The target is UPF0122 protein GX864_03605, from the Terrabacteria group.

Target sequence: MEEIILLNELYDYYGELLTEKQRFYFEKYYFENLTMQEIAEIESVSKNAVSKQLDTIVKKLKDYEDKLKLKNKKENIRKIINKLDQEVQEEIEKHL

Starting minibinder sequence: MRRRRRRRRRRGRSGEEKERTRERLREMGEAMVKYAKEAKELYYELYKLYKEQGDEELAKIFYELYKEQIEKIEEIPKIFGEAIAKV

Here is the predicted structure of the unmutated complex.
């Protein structure tokens, strides 16, 4: 449950960085709820090949977040600035 | 001797869609770099402010945020360049 929520957020941020084929696999599995076997039949590949592609896609989304931190930006900055004078907090919030 | 093959490339719907995708990726990458540069400047000014006030803990926090923006400015073109090339 928590992993699926994370992946949906990461896909919103980084899905356009994936190839068209990678987006196809991700969307069929996570948005359209096709099984790996059903995707394998559509793509004429093995179920194992689909599983490996999905693992690669998930790792790539997480790697983008590790480097670009678009999801983490607001969470981290708000924790840090919570201790500052309110005027400074308001100025920083304008750039979030 | 290897001759360069000249092929007339027709840009059909798929070609036009791919070029729109490349342009969208360029625009995203440019916007992210611009934002990261603005954030970098803000965090450096805040670092200087709190360093001058003697608040070393807070100055260090903003210096680390500043360094994170420098890394993003370097990484964004690499990541988006690879994505554009794979369209």
């Amino acid at each position: 449950m928590e992993e699926i929520i994370l992946l949906n957020e990461l896909y919103d941020y980084y899905g356009e960085l994936l190839t068209e084929k990678q987006r196809f696999y991700f969307e069929k599995y996570y948005f359209e709820n096709l099984t790996m076997q059903e995707i394998a039949e559509i793509e004429s590949v093995s179920k194992n090949a689909v599983s490996k592609q999905l693992d690669t896609i998930v790792k790539k989304l997480k790697d983008y977040e590790d480097k670009l931190k678009l999801k983490n930006k607001k969470e981290n900055i708000r924790k840090i600035i919570n201790k500052l004078d309110q005027e400074v907090q308001e100025e920083i919030e304008k750039h979030l | 001797m290897r001759r360069r093959r000249r092929r007339r490339r027709r840009r059909g719907r798929s070609g036009e869609e791919k070029e729109r995708t490349r342009e969208r990726l360029r625009e995203m990458g440019e916007a992210m770099v611009k934002y990261a540069k603005e954030a970098k400047e803000l965090y450096y000014e805040l670092y200087k402010l709190y360093k001058e006030q003697g608040d070393e803990e807070l100055a260090k926090i903003f210096y680390e945020l500043y360094k994170e923006q420098i890394e993003k400015i370097e990484e964004i073109p690499k990541i988006f360049g690879e994505a554009i090339a794979k369209v």

All structures and binding effects described here are predicted by computer, and none has been measured in a laboratory.

## Mutant 1: I61V and K72L

Both mutations fall in the binder's second helix, where I61 rests on target I80 and K72 only grazes target K67, L68 and L70. Predicted affinity is much higher, and this mutant becomes the current lead.

V61 still meets I80, while L72 packs against target L68, L70 and K73. Binder L46 gains target V88, though binder L25 and A83 lose their contacts. Leucine probably suits a hydrophobic patch flanked by lysines better than another positive charge does, but the two mutations are not tested separately.

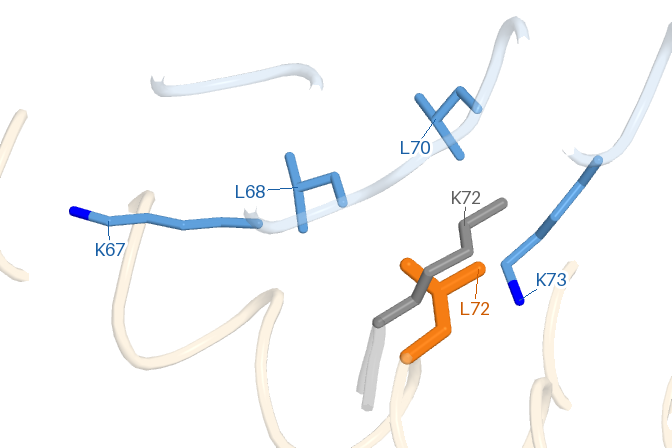
K72L beside target K67, L68, L70 and K73, with the old side chain gray, the new one orange and target residues blue. Throughout, dashed lines are the polar contacts of just the one model drawn; the description keeps to bonds found in a majority of the models.

## Mutant 2: E68G

Binder E68, in the second helix, forms a salt bridge with target K73. Replacing it with glycine is expected to help, and the mutation is kept.

G68 makes no stable contact, but binder Y50 now packs on target L84 and binder L58 on target I80. Removing the side chain may let the helices settle into packing worth more than the salt bridge.

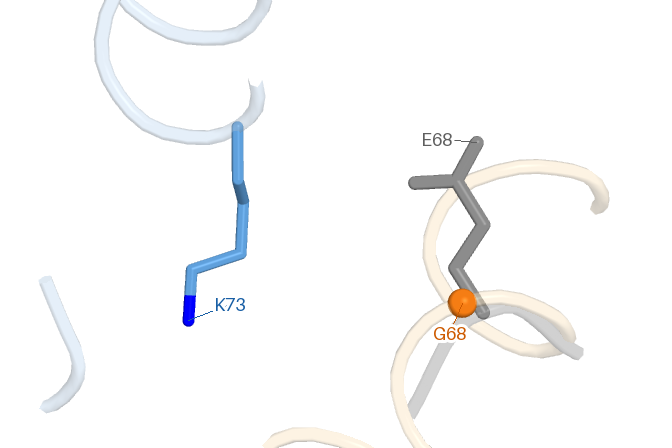
E68G beside target K73.

## Mutant 3: E75Q

In the binder's second helix, E75 brushes target K67 and L68. E75Q is predicted to be harmless but no help, so the current lead stands. Glutamine touches the same residues just as lightly, suggesting that the charge here contributes little.

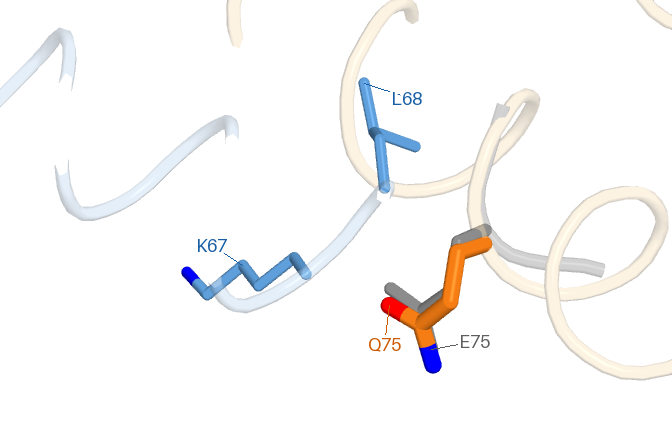
E75Q near target K67 and L68.

## Mutant 4: R10S

R10 lies in the binder's N-terminal loop and has no lasting contact with the target. Predicted affinity is essentially unchanged, and the mutation is dropped. Serine makes no contact either, as befits a position outside the interface.

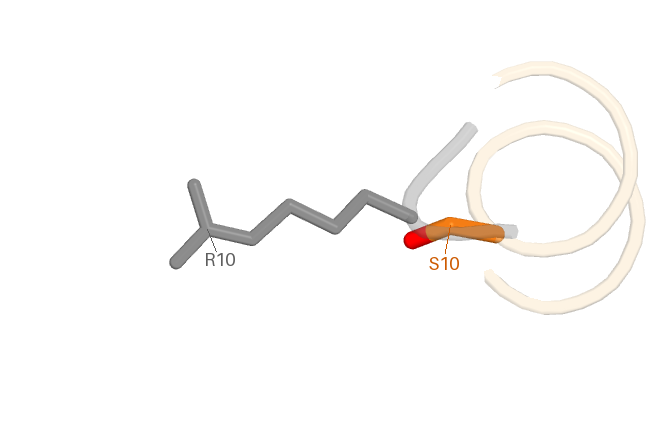
R10S, with no target residue close enough to draw.

## Mutant 5: I76F

Binder I76, in the second helix, barely reaches target L68. The phenylalanine mutant scores far below the current lead in the predictions.

F76 packs on target L70 and K73, and the binder shifts. Its first helix gains contacts with target L17 and L70, but loses the salt bridge to E16 and packing on E91 and H95. The ring seems too bulky to fit without displacing the binder.

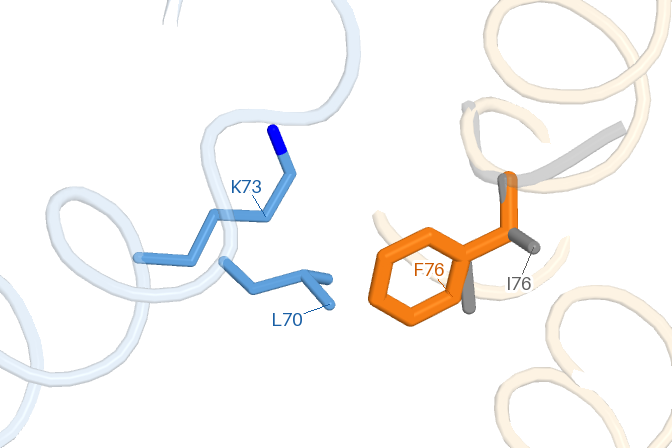
I76F near target L70 and K73, with the old binder laid onto the new pose.

## Mutant 6: L72I

Binder L72 now sits against target L68 and L70. Changing it to isoleucine is expected to hurt badly, so leucine stays.

I72 keeps L68 but loses L70. The two side chains are isomers, but isoleucine branches nearer the backbone, which probably prevents it from covering both target leucines. Hydrophobicity alone does not appear to be enough here.

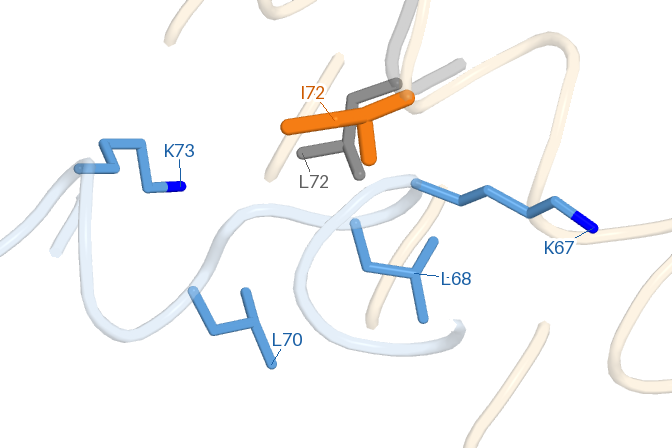
L72I among target K67, L68, L70 and K73.

## Mutant 7: Q69E

Q69, in the binder's second helix, makes only glancing contact with target K73. With glutamate, predicted affinity is higher, and this mutant takes over as the current lead.

E69 forms a salt bridge with K73. The likely benefit is a complementary charge added with almost no change in shape, giving the lysine back an acidic partner after E68G removed one.

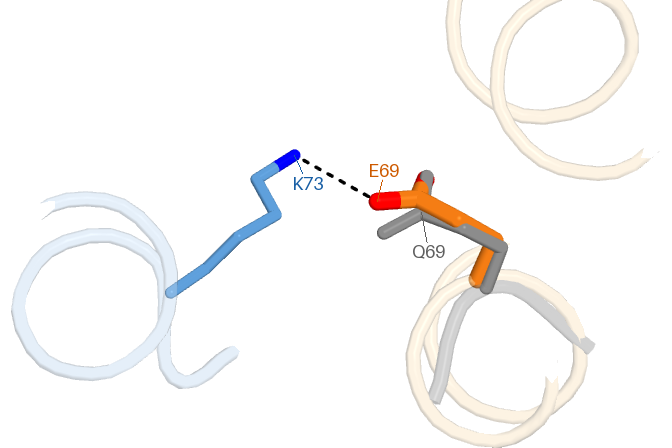
Q69E beside target K73.

## Mutant 8: R7A and L65F

Binder R7 is a loop residue without steady contacts, while L65, in the second helix, packs on target I77. The pair is predicted to be neutral and is not kept.

A7 stays out of contact. F65 spreads over target N76, I77 and I80, and binder G68 and L72 gain contacts with target K73. However, binder L58 and V61 lose I80, and the E69 salt bridge breaks. The gains and losses plausibly cancel.

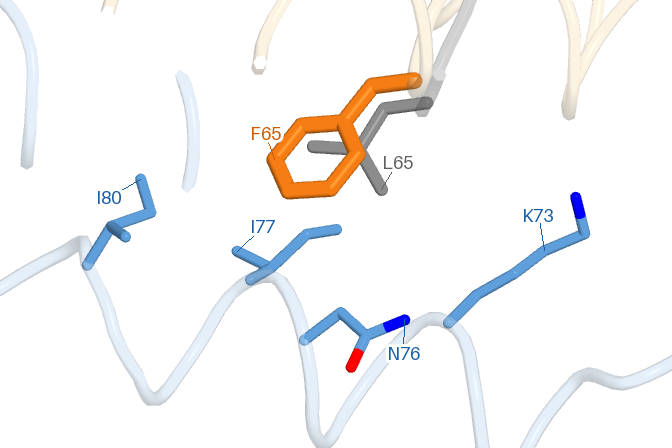
L65F among target K73, N76, I77 and I80.

## Mutant 9: R24I and L72K

In the binder's first helix, R24 forms a salt bridge with target E16, though it also lies near the like-charged target R23. Binder L72 covers target L68 and L70. Together the mutations are predicted to be very harmful, and both are discarded.

No reliable binding arrangement emerges. Losing a salt bridge and returning a charge to the leucine patch could each contribute, but their effects cannot be separated.

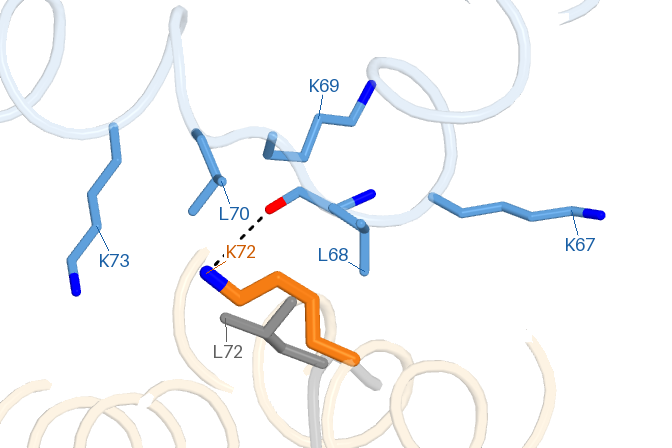
L72K near target K67, L68, K69, L70 and K73.

## Mutant 10: L46F and L65A

Binder L46, in the first helix, lies against target V88 and I92, and binder L65 against target I77. Predicted affinity is far lower, leaving the current lead in place.

F46 keeps both partners, but A65 hardly reaches I77. Binder Y50 loses target L84, and binder L58 and F62 lose target I80. The larger ring may prop the surfaces apart, the alanine may leave a gap, or both.

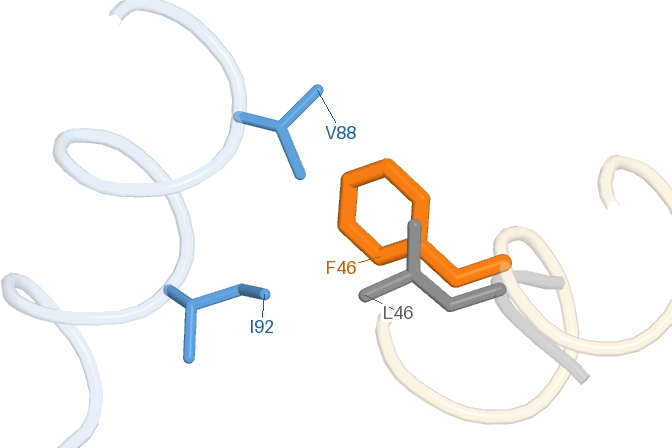
L46F beside target V88 and I92.

## Mutant 11: F62Y

F62, in the binder's second helix, nestles among target I80, L84 and I92. The tyrosine mutant is predicted to bind far more weakly and is set aside.

The model no longer places the binder with confidence. Tyrosine adds only a hydroxyl, but this hydrophobic site probably offers it neither room nor a hydrogen-bond partner.

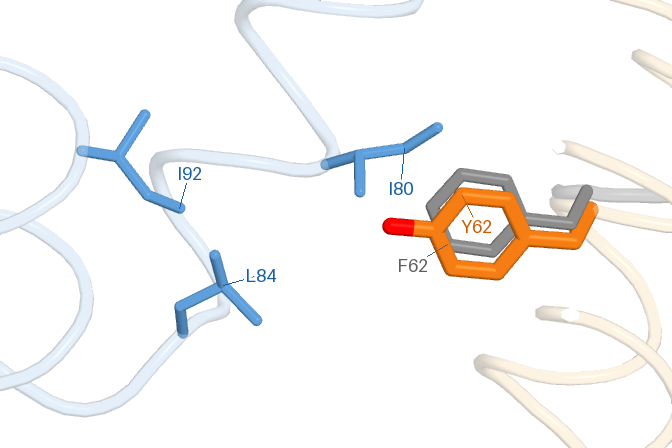
F62Y among target I80, L84 and I92.

## Mutant 12: L58I and I79E

Toward opposite ends of the binder's second helix, L58 contacts target I80 and L84, and I79 contacts target L17, Y64, K67 and L68. The mutant's predicted affinity is about level with that of the current lead, which is retained.

I58 keeps its partners and adds target K83, which also pairs with binder E57. E79 loses L17 but still packs on Y64 and L68 and forms a salt bridge with K67. New charge pairs may make up for the lost hydrophobic contact.

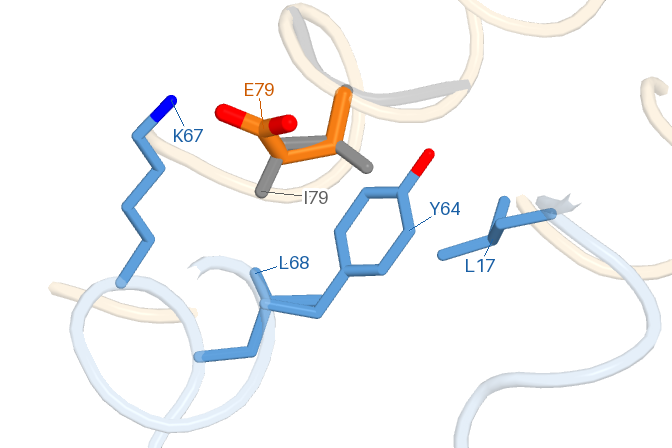
I79E near target L17, Y64, K67 and L68.

## Mutant 13: I79V

Here binder I79 alone changes, at its site on target L17, Y64, K67 and L68. Valine is predicted to be harmless, without a gain, and is not adopted. It keeps all these partners, although binder A83 loses L17. The site apparently tolerates a slightly smaller side chain.

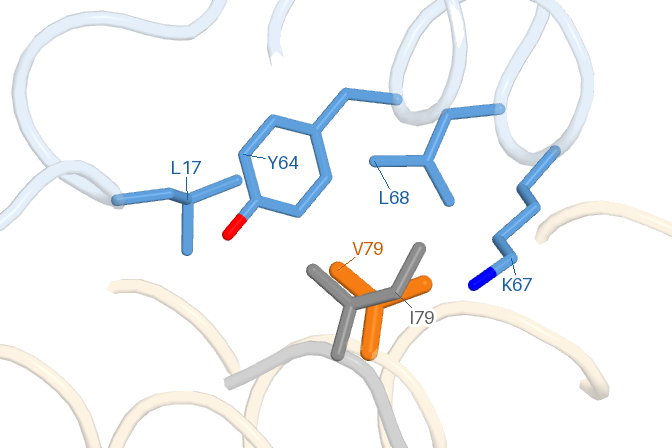
I79V near target L17, Y64, K67 and L68.

## Mutant 14: E38Y and E69D

Binder E38, in the first helix, skims target H95, while binder E69 pairs with target K73. These mutations are expected to hurt severely, and neither is carried forward.

The binder has no dependable modelled position. Aspartate may be too short for the salt bridge, but earlier designs dock without that bridge, so the bulky tyrosine may also be responsible.

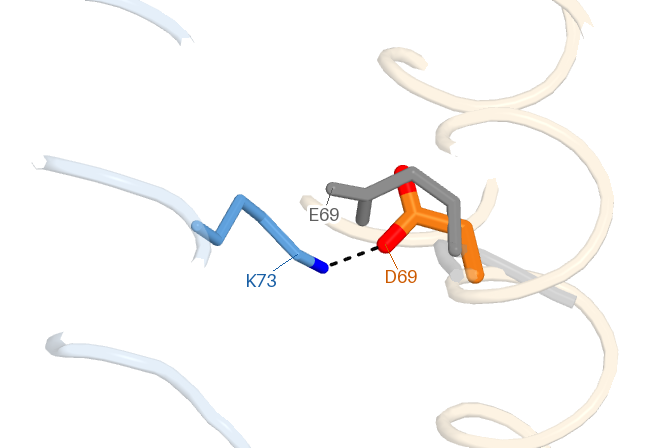
E69D near target K73.

## Mutant 15: E38N and F62W

Binder E38 lightly touches target H95, and binder F62 packs among target I80, L84 and I92. In the predictions, this mutant scores well below the current lead and is dropped.

N38 has no steady contact, and W62 loses L84. Binder Y43 gains target I77, but binder L46, Y50 and L58 lose target V88, L84 and I80, respectively. As with tyrosine, a larger ring may overfill the site, although E38N could share the blame.

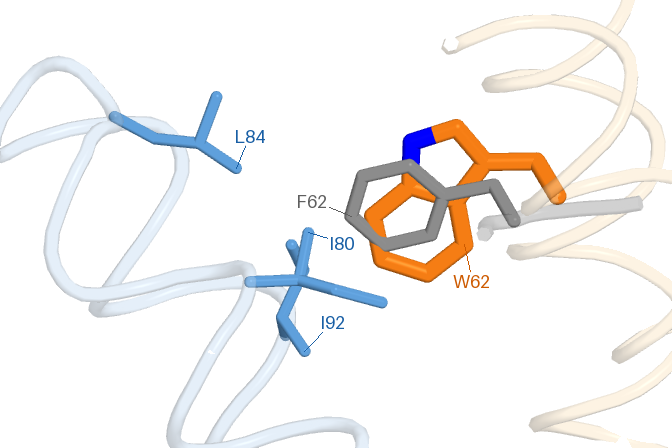
F62W among target I80, L84 and I92.

## Mutant 16: R7A and Y35N

Neither R7 in the binder's loop nor Y35 in its first helix holds a steady contact with the target. The combination is predicted to be helpful, and both mutations enter the current lead.

A7 remains uninvolved, whereas N35 packs on target H95 and hydrogen-bonds to its backbone. That new polar contact is the likelier source of the gain, though Y35N is not tested alone.

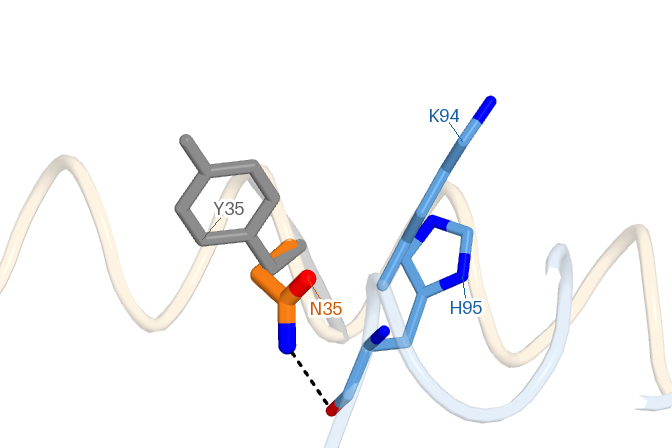
Y35N near target K94 and H95.

## Mutant 17: M1R and N35Q

Binder M1 is in the loop, without stable contacts, and binder N35 holds target H95 through packing and a backbone hydrogen bond. Predicted affinity is lower, so both residues stay as they are.

R1 makes no contact and Q35 preserves both interactions, so the contacts do not explain the loss. The longer, more flexible glutamine may cost more to hold in place, but an effect of M1R cannot be excluded.

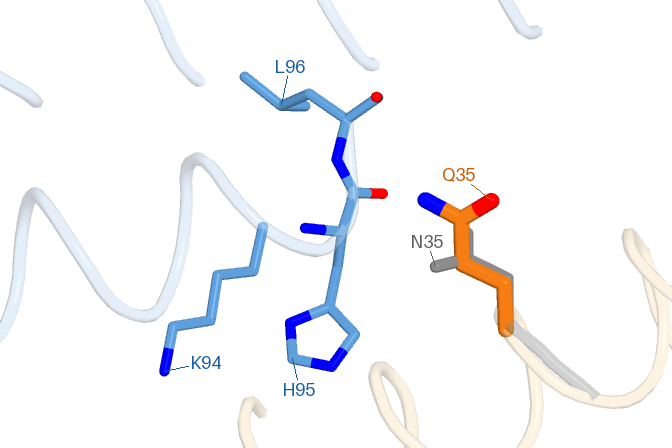
N35Q near target K94, H95 and L96.

## Mutant 18: A7E and Y43H

Binder A7 has no steady partner, and Y43, in the first helix, just reaches target I77 and I92. The mutations are expected to make little difference and are not kept. E7 stays out of contact and H43 only grazes I77, suggesting that neither position bears much load.

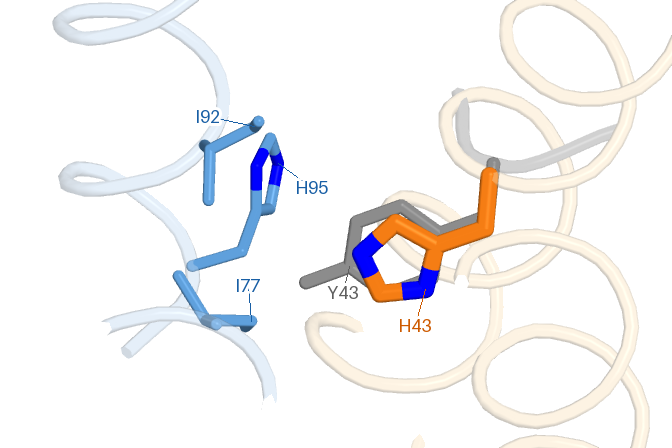
Y43H near target I77, I92 and H95.

## Mutant 19: R9S and V61A

Binder R9 is another loop residue without stable contacts, while binder V61 rests on target I80. Predicted affinity holds steady, and the current lead is unchanged. S9 makes no contact and A61 still meets I80, so a small side chain seems sufficient there.

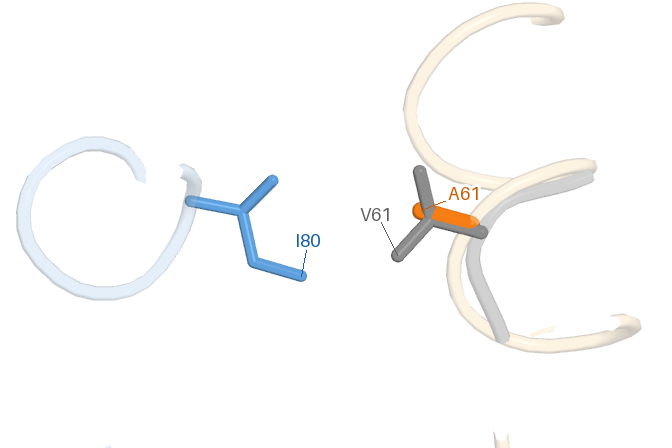
V61A beside target I80.

## What the target favors

The best design is mutant 16, carrying R7A, Y35N, I61V, E68G, Q69E and K72L. Its predicted affinity is far above that of the starting binder, and its interface is modelled with confidence.

Final sequence: MRRRRRARRRRGRSGEEKERTRERLREMGEAMVKNAKEAKELYYELYKLYKEQGDEELAKVFYELYKGEIELIEEIPKIFGEAIAKV

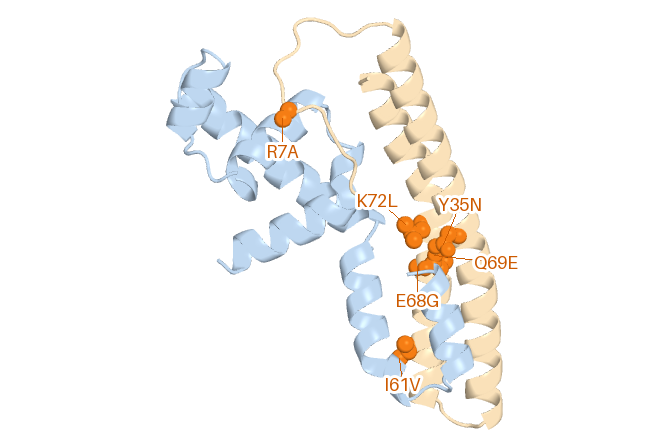
The final complex, with the target pale blue, the binder pale orange and side chains that differ from the start as orange spheres.

The predictions favor closely fitted hydrophobic side chains at two main sites. Target I77, I80, L84, V88 and I92 are covered by binder L42, L46, Y50, L58, V61, F62 and L65, with phenylalanine preferred at 62. Target L68 and L70 favor leucine at binder position 72. Nearby, binder I79, F80 and A83 cover target L17, with some freedom at 79.

Around this packing, the favored design uses glutamate at binder position 69 for target K73, arginine at 24 for target E16, and asparagine at 35 for the backbone of target H95. Glycine is preferred to glutamate at binder position 68, even at the cost of a salt bridge.

The predictions argue against tyrosine at binder position 62, phenylalanine at 76 and isoleucine at 72. Tryptophan at 62, lysine at 72, aspartate at 69, and L46F with L65A are also suspect, though seen only in paired mutations. Changes in the binder's N-terminal loop show no clear benefit, and added contacts appear most useful when they leave the existing packing intact.